The target was the DNA polymerase beta domain protein region from Chloroflexota.

Target sequence: MLARLRAIAAQIRRERDVEDIRVFGSLARGDATGTSDVDVLIIVRHSAEPDMVRRILSFLPYFDLDRGTDLLVYTRAELEQQLAAQNPFLHRIWRESLPL

Starting binder sequence: SEEFKQELIKYLKKIKSGDLNAIEEAKNNSKVESFADSFKSAISVQFYLKNKRPVTQEEFVELAKQEAEKQFGIEELYIVLVKVNQ

Predicted structure:
Amino acid sequence: MLARLRAIAAQIRRERDVEDIRVFGSLARGDATGTSDVDVLIIVRHSAEPDMVRRILSFLPYFDLDRGTDLLVYTRAELEQQLAAQNPFLHRIWRESLPL
Amino acid sequence: SEEFKQELIKYLKKIKSGDLNAIEEAKNNSKVESFADSFKSAISVQFYLKNKRPVTQEEFVELAKQEAEKQFGIEELYIVLVKVNQ
């Protein structure tokens, strides 16, 4: 799974202006099973699209996998704002996440 | 994409016609499952960013209806997107 996610991440980096692509959840913790969903975090440098759902729709087709992908797409500014506000969900996923 | 919207409409029509397996069929469609999970996460995260508190269940459902209307022009598609993985 990680090898395939790294290939997808490489494709996204070639085609899109992204700063970071990370895995979180069970894959990042090392406790994933063969049926575990995939949790992905993308950080973009800039976005003309303020609506995260529209950003997700534009990135989700890259993840042609045999399982569900939970995808979050933040701008750098949004990530920093949420970490400074100590959003406990984002703090957890940021700390556990691993780069692809 | 219009193809993805039509797939969501297909599941909505099955649910409205009383097909008891329609939600499970949608859950087994990895593209629908992936978007439904990401859709729900984005609503919750965007609400917290704006309001500095967790969204309530009632607020979440109303936002899901609004977001389905915004993205697809069909408010009732929230039924498919929210019910997958419940």

All structures and binding outcomes described here were computational predictions, and none was measured.

## Mutant 1: D37→V

With D37→V in the binder, the target was predicted to be held far more weakly. This helix 3 aspartate had rested against target D70, close to the like charge of the target's own D37. Valine removed that repulsion, yet the mutant could not be placed reliably on the target, and the contacts did not explain the loss.

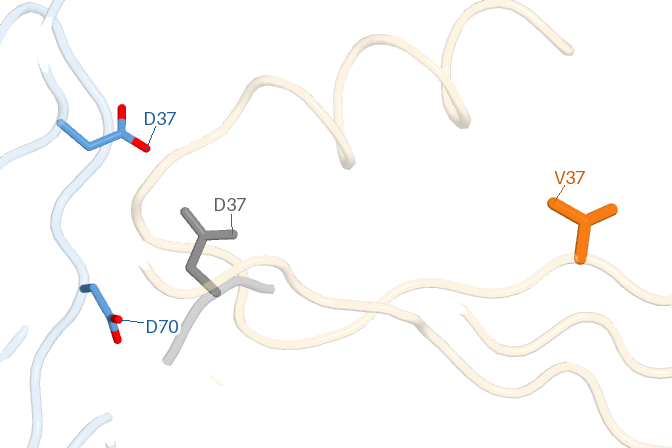
Binder D37→V laid onto the earlier design's pose, with the old side chain in gray, the new one in orange, and target D37 and D70 in blue. In every panel, a dashed line is a polar contact in that particular model; a bond that most other predictions lack is treated as absent in the text.

## Mutant 2: Q71→Y

Q71→Y gave a far worse predicted binder. In the baseline, this helix 4 glutamine hydrogen-bonded to target D51 and lay against target V53. No dependable complex emerged with tyrosine, whose rigid ring may have been unable to reproduce that arrangement.

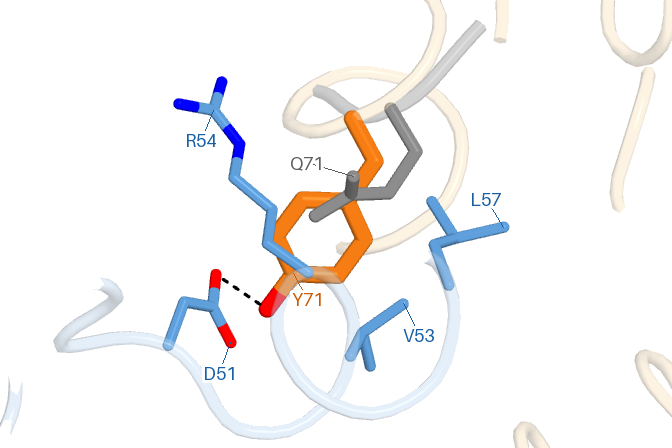
Binder Q71→Y with target D51, V53, R54 and L57.

## Mutant 3: S38→F

For S38→F, the computed verdict was a severely impaired binder. The serine, on helix 3, had fitted against target I56 and L71 while hydrogen-bonding to the backbone of target T69 and L71. The mutant's binding mode was uncertain, but a site so near the target's main chain probably had no room for a phenyl ring.

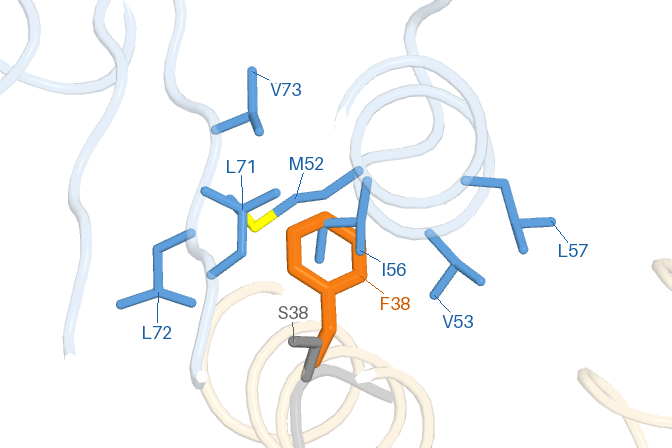
Binder S38→F laid onto the earlier design's pose, with target residues including I56 and L71.

## Mutant 4: Q71→K

Were Q71→K adopted, a far weaker hold on the target was expected. Lysine might in principle have paired with target D51, but no convincing complex was obtained. Together with the tyrosine result, this suggested that glutamine's fit against target D51 and V53 mattered more than complementary charge.

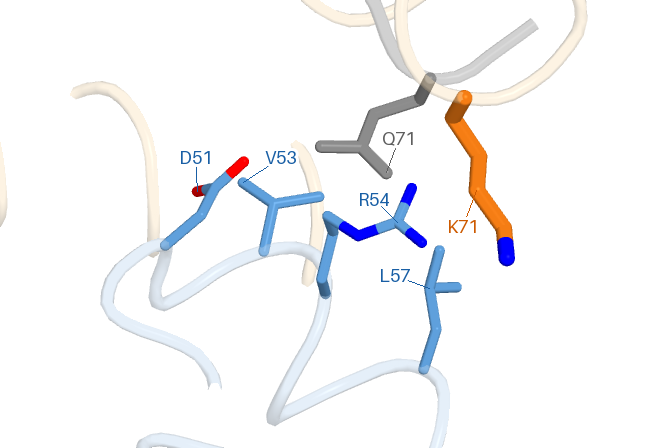
Binder Q71→K beside target D51, V53, R54 and L57.

## Mutant 5: S34→L

S34→L made a much poorer binder in the prediction. This helix 3 serine had touched target T69 and hydrogen-bonded to its backbone. Leucine added bulk and offered no hydroxyl, either of which could explain why the mutant lacked a well-defined position on the target.

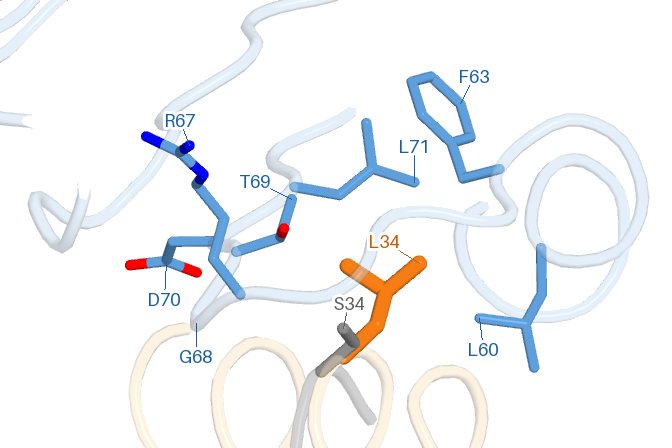
Binder S34→L with nearby target residues, including L60, G68 and T69.

## Mutant 6: Q46→K

The Q46→K mutant was judged greatly impaired in modelled binding, leaving the starting design as the baseline. The glutamine, further along helix 3, had contacted target M52 and hydrogen-bonded to its backbone. A charged amine was presumably a poor substitute for the neutral amide, although the mutant complex was too uncertain to show how.

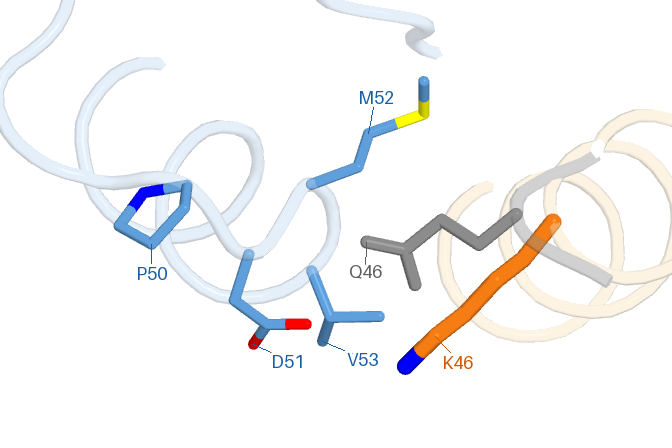
Binder Q46→K near target P50, D51, M52 and V53.

## Mutant 7: E33→R

With E33→R, the target was predicted to be held far more tightly, and this mutant became the baseline. The helix 3 glutamate had lain against target G68, near the negative charge of target D37. Arginine formed a salt bridge with that aspartate, and turning repulsion into attraction was the likely source of the gain. Elsewhere, binder F4 gained contact with target L57, while binder V45 left target Y74 and met M52.

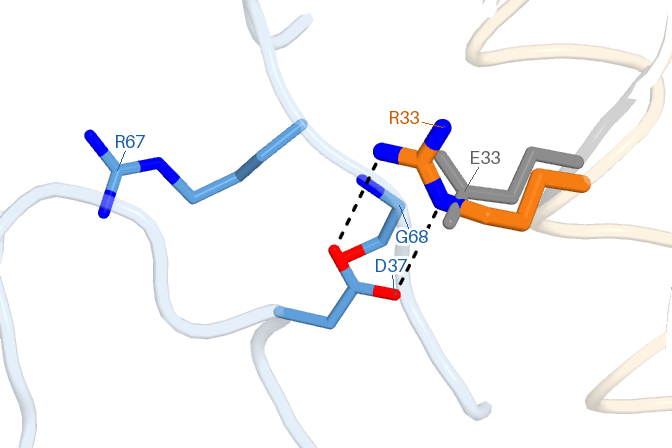
Binder E33→R with target D37, R67 and G68.

## Mutant 8: Q46→T

Q46→T yielded a worse predicted binder and was not kept. In the new baseline, the glutamine only grazed target M52 and Q82, and threonine retained just the marginal contact with Q82. Its shorter, branched side chain may have fitted less well, though such faint contacts offered only a partial explanation.

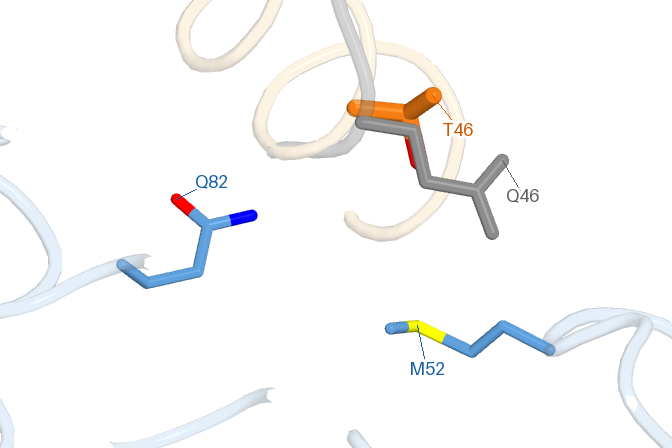
Binder Q46→T with target M52 and Q82.

## Mutant 9: S34→Y

The computed verdict on S34→Y was a heavily impaired binder. The serine now touched target L60 as well as T69 and still bonded to the T69 backbone, whereas tyrosine gave no trustworthy complex. As with leucine, a large side chain probably prevented helix 3 from approaching the target closely.

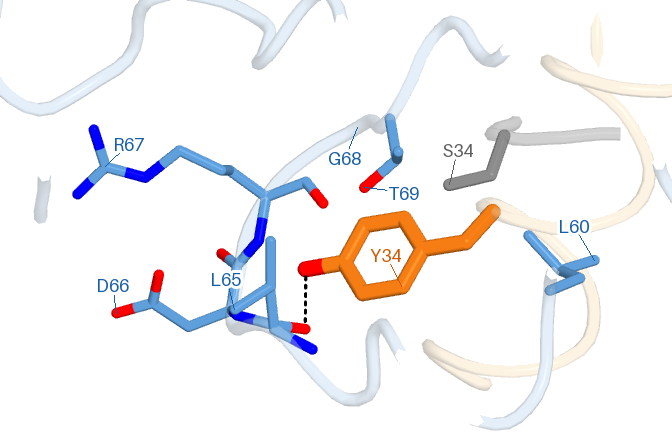
Binder S34→Y with target residues including L60, R67 and T69.

## Mutant 10: K70→H

Had K70→H been adopted, the predicted hold on the target would have been about equally tight. The helix 4 lysine formed a salt bridge with target D51, which histidine exchanged for a hydrogen bond. A polar partner thus appeared sufficient here, and the baseline kept its lysine.

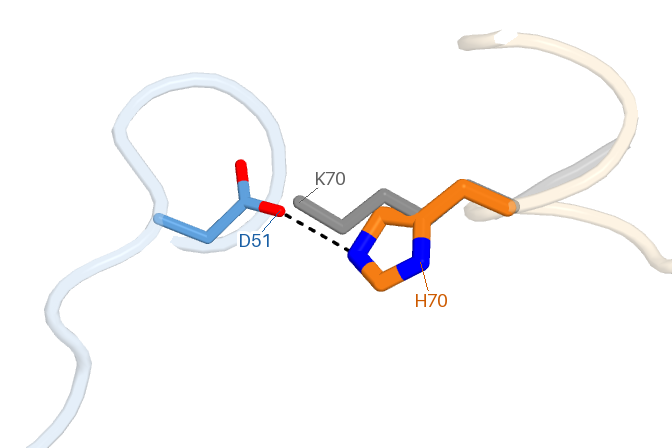
Binder K70→H beside target D51.

## Mutant 11: F4→H

F4→H brought essentially no change in predicted binding and was not carried forward. On helix 1, histidine preserved phenylalanine's contact with target L57 and also reached target P61. Binder F72 gained contact with target L57, while binder S34 lost its contact with target L60. These shifts either offset one another or mattered little.

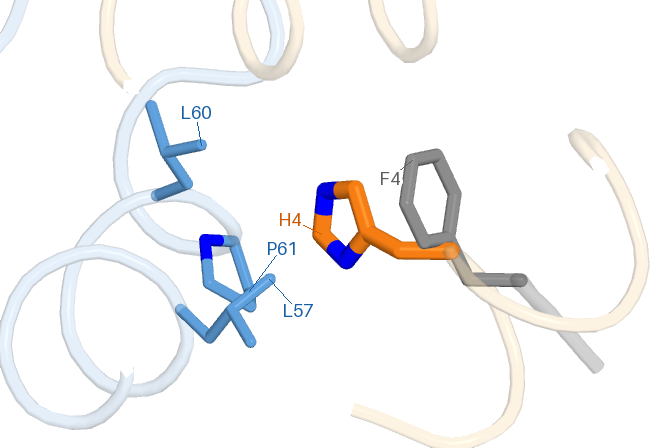
Binder F4→H with target L57, L60 and P61.

## Mutant 12: Y48→T

The Y48→T mutant was assessed as far weaker in modelled binding. The tyrosine, on helix 3, had lain against N87 and P88 in a target loop, whereas threonine merely brushed target Q82 and N87. Binder V45 regained target Y74 but lost both its contact with target F89 and its backbone hydrogen bond to target Q82, and binder F4 parted from target L57. The aromatic ring therefore seemed to steady the interface well beyond its own neighbours.

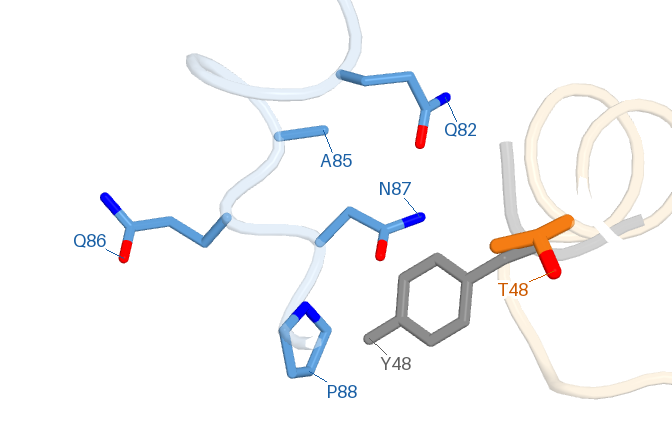
Binder Y48→T with target residues including Q82, N87 and P88.

## Mutant 13: F39→L

With F39→L in place, the target was expected to be held more tightly, and the replacement joined R33 in the baseline. Phenylalanine at this helix 3 position had scarcely reached target V53, while leucine packed against it. The smaller, branched side chain probably matched that hydrophobic surface better. Binder E67 also lost its contact with target V53.

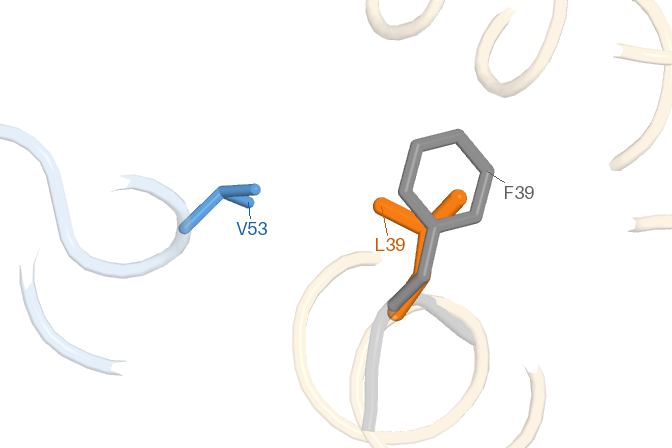
Binder F39→L beside target V53.

## Mutant 14: D37→T

D37→T left predicted binding about the same, and the baseline stood. Threonine maintained the contact with target D70 and removed the like charge near target D37. Relieving that repulsion was apparently not enough in itself to improve the design.

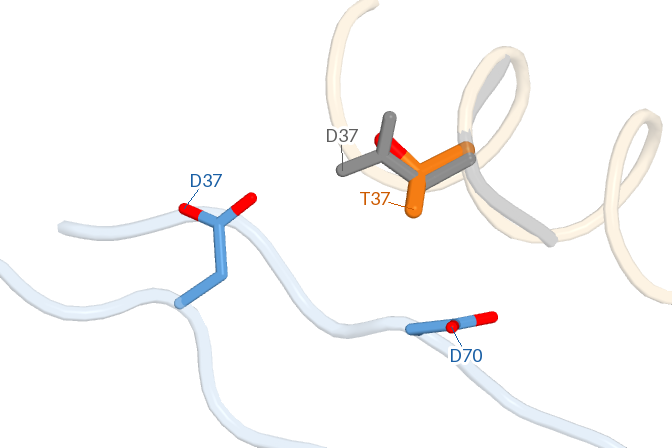
Binder D37→T with target D37 and D70.

## Mutant 15: S38→R

For S38→R, the prediction was a drastically impaired binder. No credible complex replaced the one in which serine nestled against target I56 and L71 and bonded to the backbone of target T69 and L71. Arginine and phenylalanine differ greatly in chemistry, so their shared outcome pointed to excess size, loss of the hydroxyl, or both.

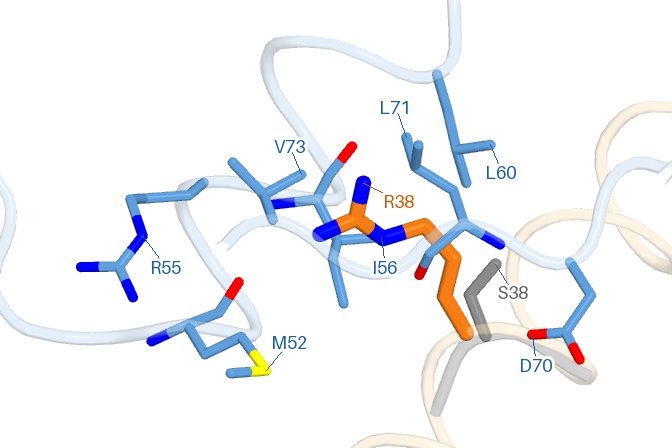
Binder S38→R laid onto the earlier design's pose, with target residues including I56, D70 and L71.

## Mutant 16: S30→W

Were S30→W adopted, the target was expected to be held about as tightly as before. The helix 3 serine hydrogen-bonded to the backbone of target L65 and touched target R67. Tryptophan bonded instead to the backbone of target D66 and lay against both D66 and R67. This loop seemed to accommodate bulk without rewarding it, and serine was retained.

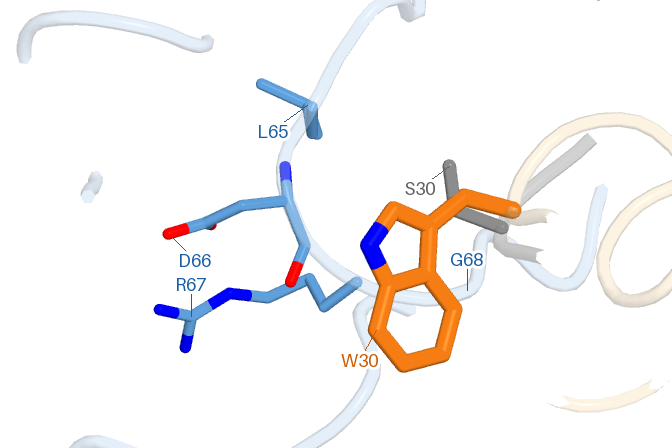
Binder S30→W with target L65, D66, R67 and G68.

## Mutant 17: Q46→N

Q46→N produced a far worse predicted binder. Where glutamine had only skimmed target M52 and Q82, asparagine hydrogen-bonded to Q82. Binder V45 also gained contact with target Q82, but both it and binder A42 lost target M52. The shorter amide may have gained its hydrogen bond at the expense of hydrophobic packing; like lysine and threonine, it did not stand in for glutamine.

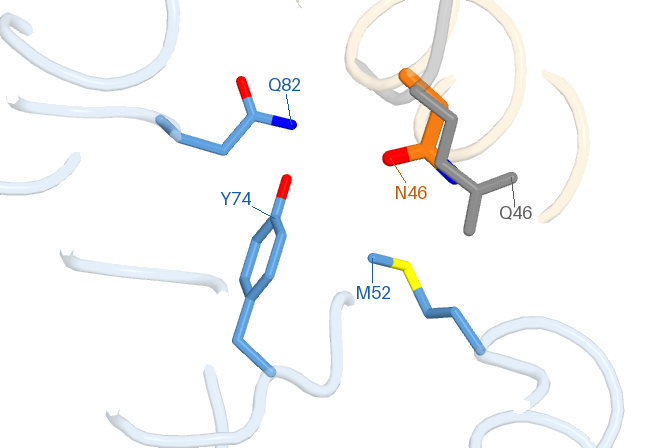
Binder Q46→N with target M52, Y74 and Q82.

## Mutant 18: D37→V

For D37→V, now made on the baseline carrying R33 and L39, the computed verdict was an improved binder, and the replacement was kept. Valine preserved the contact with target D70 without placing a like charge near target D37. Binder R33 gained contact with target G68, while binder A42 lost target M52.

Since the similarly shaped threonine had made no difference, valine's nonpolar character probably contributed. The same replacement had fared far worse in the starting design, so its value depended on the surrounding sequence. The R33 salt bridge may have supplied a necessary anchor, although no mutant separated its influence on valine from that of L39.

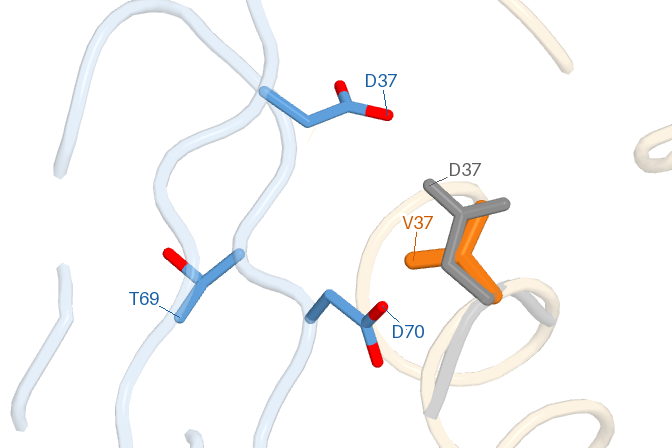
Binder D37→V with target D37, T69 and D70.

## The resulting design

The best design overall carried E33→R/D37→V/F39→L. It was predicted to bind far better than the starting design, and its interface was modelled with confidence.

Final binder sequence: SEEFKQELIKYLKKIKSGDLNAIEEAKNNSKVRSFAVSLKSAISVQFYLKNKRPVTQEEFVELAKQEAEKQFGIEELYIVLVKVNQ

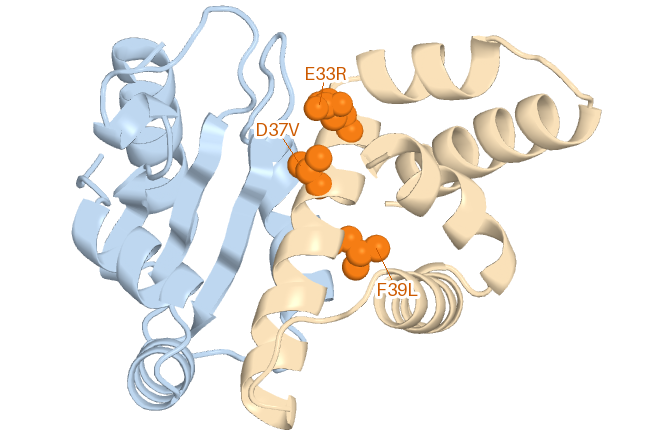
The whole final complex, with the target in pale blue, the binder in pale orange, and the side chains that differ from the start as orange spheres.

## What the predictions favored

Binder helix 3 carried most of the interface. Opposite the target's acidic D37 and D70, the predictions favored arginine at binder position 33 and, once R33 and L39 were present, valine at 37. Against the hydrophobic surface of target V53, L57 and L60, where binder F35 also lay, they preferred leucine to phenylalanine at 39. They further favored small serines at 34 and 38 for bonding to the target backbone, glutamine at 46, and tyrosine at 48 against target N87 and P88. On helix 4, glutamine at 71 suited target D51 and V53.

Binder positions 4, 30 and 70 each tolerated the one alternative tried. The choices to avoid, according to the predictions, were a negative charge at 33, bulky side chains at 34 or 38, a small residue in place of the ring at 48, and replacement of the glutamines at 46 and 71, even by residues that seemed to offer a new hydrogen bond or salt bridge.